Shaping a nanobody against a ribbon-helix-helix protein

The starting design is a 126-residue nanobody that rests, mainly through its CDR2 loop, on helices of a ribbon-helix-helix domain-containing protein from Alphaproteobacteria. Every structure and binding outcome here comes from computation, not experiment.

Target: MEKTDLICKNIRIGTHRTSMRLENEIWSALEEIAHREHCKMNAICDLVNHNRPRELSLTAAVRLFIITYFRKAATEEGHFRAGHGKLATLLNTPSNPLPATTHPEISMQDGPRAE

Starting nanobody: QVQLVESGGGLVQAGDSLRLSCAASGRTSSTNAYAWFRQAPGKEREFVAAIIKFFGFTYYADSVRGRFTISKDNAKNTVNLRMNSLKSEDTAIYYCAAARGGLTSSFTDEDGYDYWGQGTQVTVSS

Co-folded model of the target and the binder:
Amino acid sequence: MEKTDLICKNIRIGTHRTSMRLENEIWSALEEIAHREHCKMNAICDLVNHNRPRELSLTAAVRLFIITYFRKAATEEGHFRAGHGKLATLLNTPSNPLPATTHPEISMQDGPRAE
Amino acid sequence: QVQLVESGGGLVQAGDSLRLSCAASGRTSSTNAYAWFRQAPGKEREFVAAIIKFFGFTYYADSVRGRFTISKDNAKNTVNLRMNSLKSEDTAIYYCAAARGGLTSSFTDEDGYDYWGQGTQVTVSS
Repeated sequence: MEKTDLICKNIRIGTHRTSMRLENEIWSALEEIAHREHCKMNAICDLVNHNRPRELSLTAAVRLFIITYFRKAATEEGHFRAGHGKLATLLNTPSNPLPATTHPEISMQDGPRAE
Repeated sequence: QVQLVESGGGLVQAGDSLRLSCAASGRTSSTNAYAWFRQAPGKEREFVAAIIKFFGFTYYADSVRGRFTISKDNAKNTVNLRMNSLKSEDTAIYYCAAARGGLTSSFTDEDGYDYWGQGTQVTVSS
């Protein structure tokens, strides 16, 4: 997915309906949680809505819930299998080049990512 | 098998607060939810509040939301219901209930709860 669009779906909360606009990857993660928990996506959204802080929108609360759900399942072995922990090593390149400096454009263009 | 014993009921005046406790014992490790239900004289038993093992989520009946707080003390294995701003319509026998295994339908449906306490009387006078 090189470009992400928001997808709008109607979700039943208690006795009323509301719409949520979430990226496809977020909808897919929510579906995976519903499958793992043997319940409907609506039930999860209802619980999240009922328990969210008042200052947090439903969509924000759902995104935080999804991140927390999968982070609680993360293990050190899982991080190892995913190759996590290597970034500093990958970014450690010699900085003292010859006259024809070989400075990989990609490694200098990697900026910090927020989120 | 799970055994549930309620305590903390009594007679109070409207506007008062009261704290109910439910002591759970036995094979509680497989319990996925605890709830309080209540039954007023001449009425059907109704859902009050639930606390769910999944993420520690809570769920409240509209009539008590904002006034009642359900919590669980895992060290003491007790489920508590703090009831503030009590009204005469809160007069009822309060029952603690527990659900094993997966929750198949609704946390508000008494049929989803496998174990029940004997109840504790709460009376709110005007």

Numbering runs sequentially along each chain, not by an antibody scheme. In CDR2, F54, F55 and F57 cover a largely hydrophobic target patch including L47, V48, F65 and Y69. Nanobody I52 and CDR3's F107 also touch target L47. Nanobody T58 hydrogen-bonds to target N51, Y59 to target D46, and framework residues Y60 and R65 to target H50. Each variant mutates the incumbent, the nanobody ranked best so far.

How does T58I/F107N alter the interaction? It is predicted to be greatly diminished, and no reliable pose emerges. Isoleucine lacks the hydroxyl that T58 offers target N51, while polar asparagine is a poor substitute for a ring against target L47. Either could be responsible.

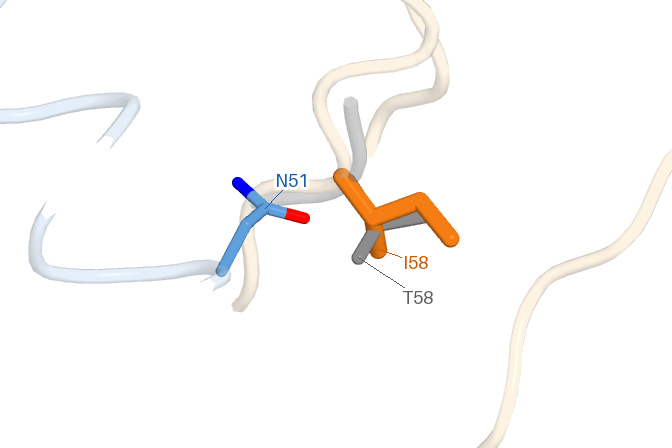
T58I overlaid on the incumbent's pose by target N51, with the old side chain gray, the new one orange and target residues blue. Each close-up shows one of several predicted models, with close polar atoms joined by dashes; the text follows the consensus of the predictions, so the two can differ.

Would you keep F55G/Y59L or drop it? Drop it; predicted binding suffers. F55 lay against target F65, T68, Y69 and K72, whereas glycine only grazes F65. L59 packs against target L47 and H50 but cannot hydrogen-bond to D46. The nanobody shifts, gaining a backbone bond from T104 to target K40 but losing one of T58's bonds to target N51.

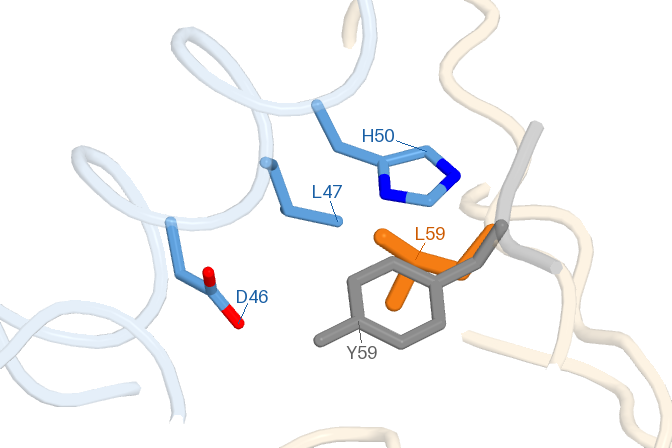
Y59L with target D46, L47 and H50.

Does F54H/F55Y/F57L improve affinity? No, predicted affinity drops, and the placement becomes uncertain. Two phenylalanines on the hydrophobic patch turn more polar and the third shrinks, plausibly loosening the fit around target F65, which all three touched.

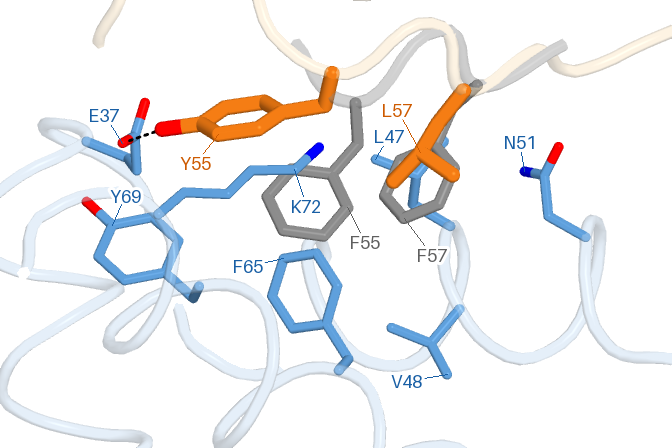
F57L and F55Y among target L47, V48, F65, Y69 and K72.

What does F55Y/Y59L/F107L do to the interaction? It weakens sharply in the model, leaving no dependable pose. Position 59 again gives up its bond to target D46, this time alongside an added hydroxyl at 55 and a smaller side chain facing target L47. Their effects cannot be separated.

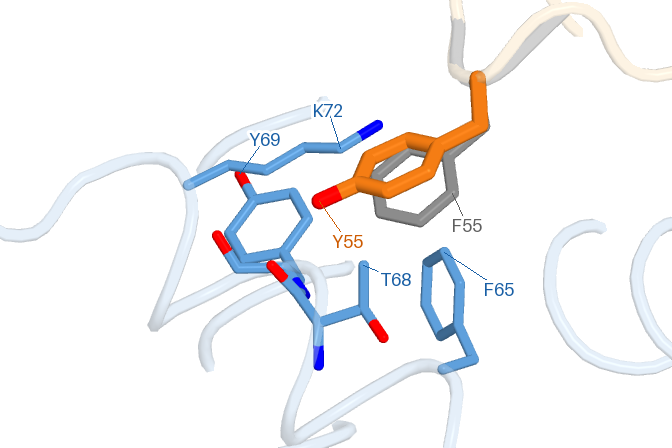
F55Y overlaid on the incumbent's pose near target F65, T68, Y69 and K72.

Is F54L/F57M/Y59K worth keeping? No; computed binding suffers badly, and the pose is unresolved. Lysine might seem a natural partner for target D46, but Y59 also packed against target H50, and two more rings leave the hydrophobic patch at the same time.

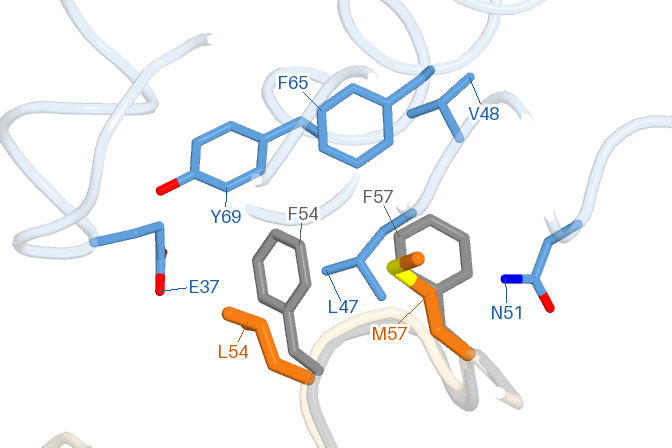
F57M and F54L overlaid on the incumbent's pose near target L47, V48, F65 and Y69.

Can F57N/T58Y raise affinity? No, expected affinity falls steeply, without a trustworthy pose. Asparagine brings a polar amide to where F57 met target L47, V48 and F65, and bulky tyrosine replaces the small threonine bonded to target N51. Both look like poor matches.

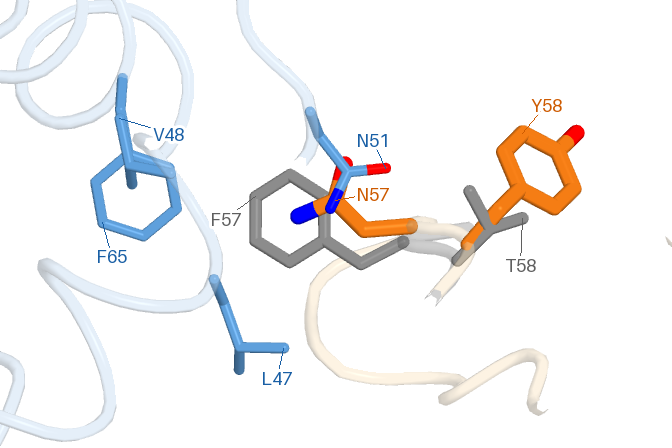
F57N and T58Y overlaid on the incumbent's pose by target L47, V48, N51 and F65.

How does the interaction respond to F54L/F57D? It is predicted to be much weaker, with no settled placement. Leucine keeps position 54 hydrophobic, but aspartate puts a charge against target L47, V48 and F65. Burying that charge is the likelier problem.

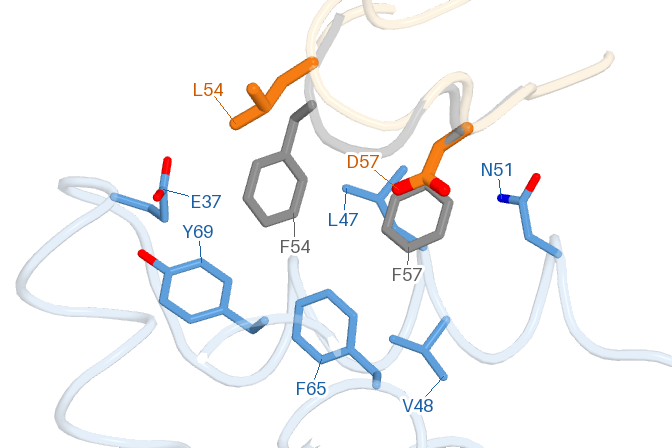
F54L and F57D overlaid on the incumbent's pose near target L47, V48, F65 and Y69.

Would you keep F55R/F107I? Drop it; modelled binding is far poorer and the pose doubtful. Arginine brings a positive charge to a site bordered by target K72, which may repel it. Isoleucine also changes the shape presented to target L47.

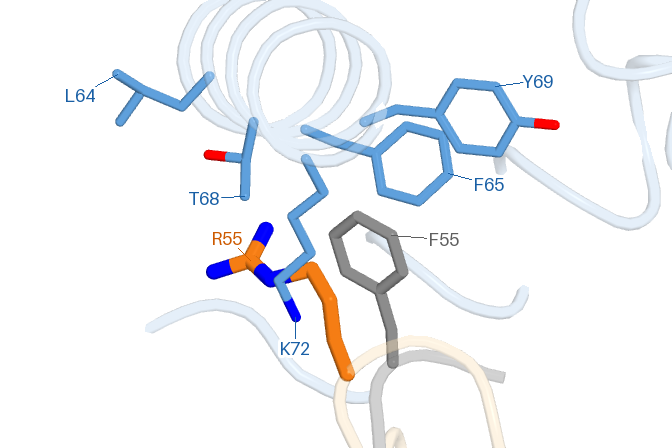
F55R with target L64, F65, T68, Y69 and K72.

Is affinity higher with F57L/Y59F? No, it is predicted to be far lower, and no convincing pose forms. Both mutations look mild, but one removes a ring from beside target V48 and F65, and the other removes the hydroxyl available to target D46.

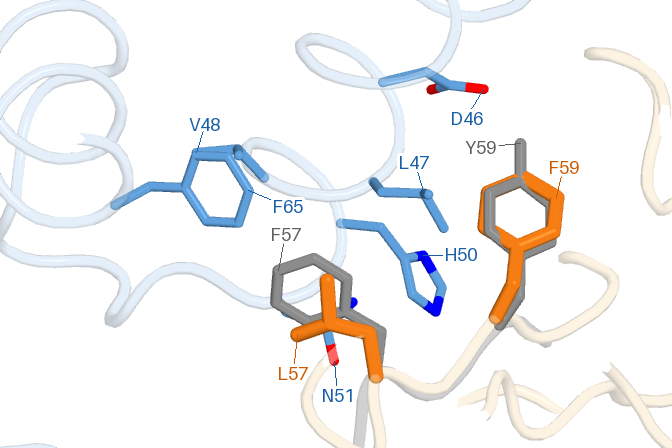
F57L and Y59F with target D46, L47, V48, H50, N51 and F65.

What effect does F55Y/T58V/Y59D have? The computed interaction is greatly diminished, with no credible placement. Valine mimics threonine's shape but cannot offer target N51 a side-chain hydrogen bond. Aspartate at 59 would face another acid, target D46, and the hydroxyl at 55 may add to the cost.

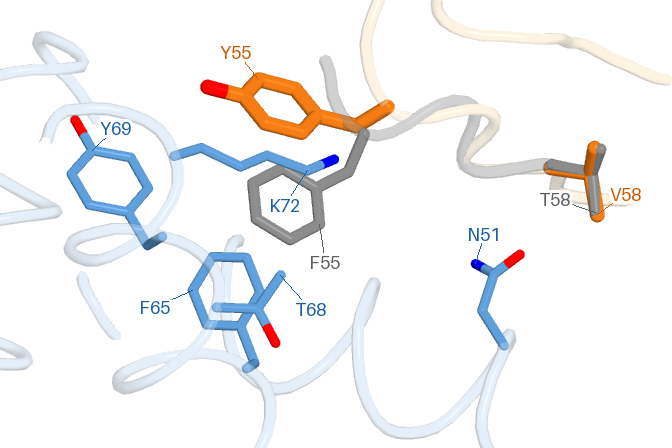
F55Y and T58V overlaid on the incumbent's pose near target N51, F65, T68, Y69 and K72.

Should F57L/T58M stay or go? It goes; predicted binding suffers. L57 still meets target L47, N51 and F65 but no longer reaches V48. M58 keeps the backbone bond to target N51 and loses the side-chain one. Since a pose survives here, F57L alone probably does not explain the earlier loss of one.

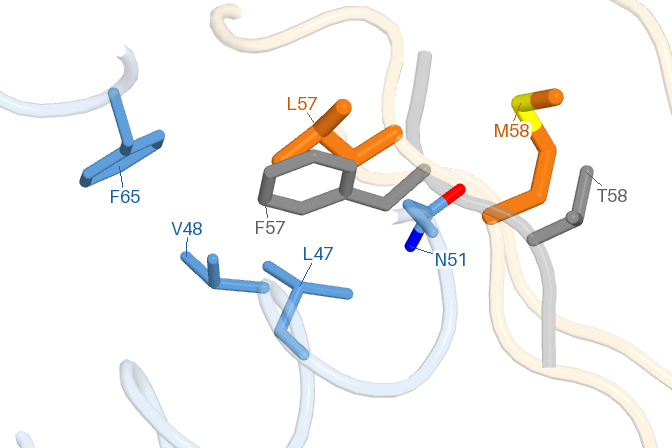
F57L and T58M with target L47, V48, N51 and F65.

Does I52F/F55M/T104S improve affinity? Yes, predicted affinity improves, and this variant becomes the incumbent. F52 sets a larger hydrophobic side chain against target L47. Flexible, nonpolar M55 retains target F65 and T68 while giving up Y69 and K72. Position 104, in CDR3, has no lasting contact before or after. Better-fitting packing is plausible, but no single mutation can take the credit.

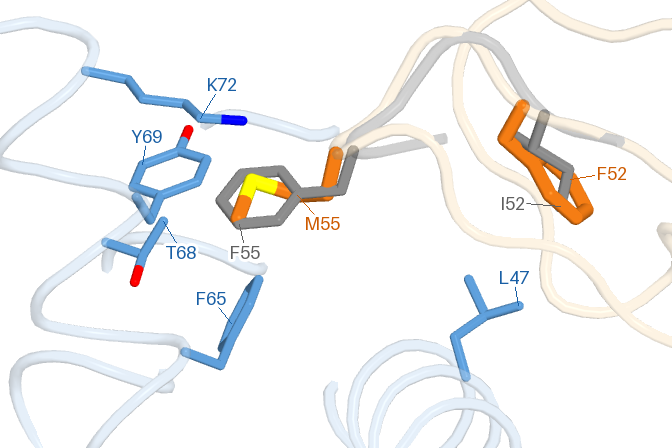
F55M and I52F with target L47, F65, T68, Y69 and K72.

How does F57Y/Y59Q change the interaction? It is predicted to be greatly diminished. Y57 touches the same target residues as F57, though its hydroxyl may sit poorly among them. Q59 preserves the bond to target D46 and packing against H50, but loses the tyrosine's contact with L47. Nanobody R65 also loses its bond to the backbone of target H50. Evidently a bond to D46 is not enough.

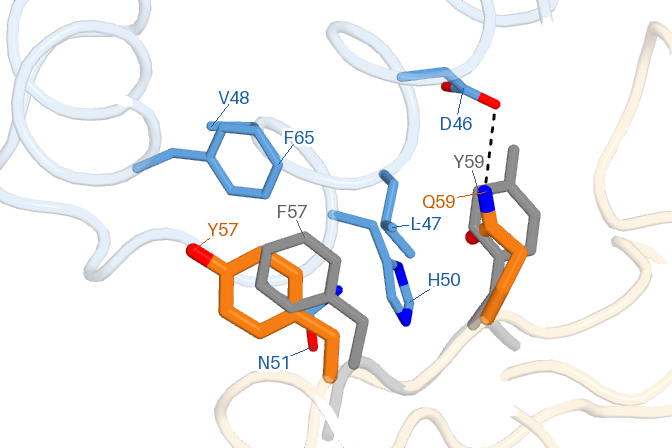
F57Y and Y59Q with target D46, L47, V48, H50, N51 and F65.

Would you keep S29F/D109S or drop it? Keep it; computed binding improves, making it the new incumbent. Neither position 29 in CDR1 nor 109 in CDR3 touches the target steadily, before or after. Nanobody S105 gains a hydrogen bond to the backbone of target K40, so CDR3 may settle differently, but the contacts do not reveal why.

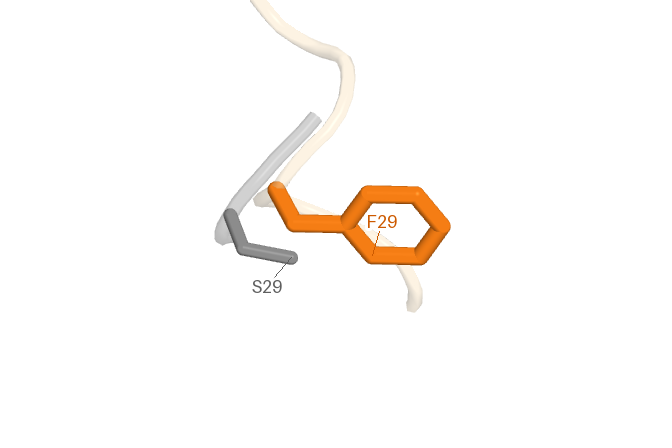
S29F, with no target residue near enough to draw.

Is affinity improved by F54L/A99K? Yes, modelled affinity rises, and both mutations join the incumbent. L54 holds target F65 and Y69 but releases E37 and L47, which F54 touched. Position 99 in CDR3 stays without a steady contact. Nanobody L103 gains a backbone-to-backbone bond with target E37, perhaps because the smaller leucine leaves room. F54L appeared in two much weaker variants, so its companions or background seem to matter.

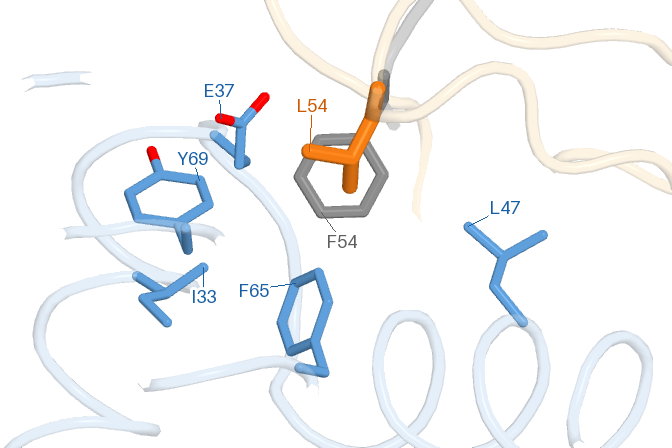
F54L with target I33, E37, L47, F65 and Y69.

The best design overall carries S29F/I52F/F54L/F55M/A99K/T104S/D109S. It is predicted to bind far better than the start, with a confidently modelled interface.

Final nanobody: QVQLVESGGGLVQAGDSLRLSCAASGRTFSTNAYAWFRQAPGKEREFVAAIFKLMGFTYYADSVRGRFTISKDNAKNTVNLRMNSLKSEDTAIYYCAAKRGGLSSSFTSEDGYDYWGQGTQVTVSS

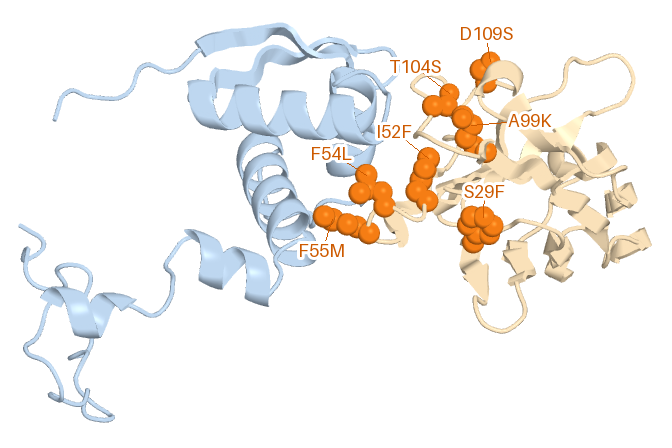
The final complex, with the target pale blue, the nanobody pale orange and the mutated side chains as orange spheres.

What does this target want? The predictions favor hydrophobic cover for its L47, V48, F65 and Y69, supplied by phenylalanines at nanobody positions 52 and 57, with leucine and methionine sufficing at 54 and 55. Alongside, they favor T58, whose backbone and hydroxyl engage target N51, and Y59, which both bonds to target D46 and packs against L47 and H50. Framework Y60 and R65 also hold target H50. CDR3 extends the interface: F107 lies against target A43, D46 and L47, while L103 and S105 bond to the target backbone at E37 and K40.

The predictions argue against charged or more polar side chains at 55 and 57, and against glycine at 55. Every variant replacing F57, T58, Y59 or F107 ranks lower, so these are best left alone, though each carried several mutations and the evidence applies to the combinations.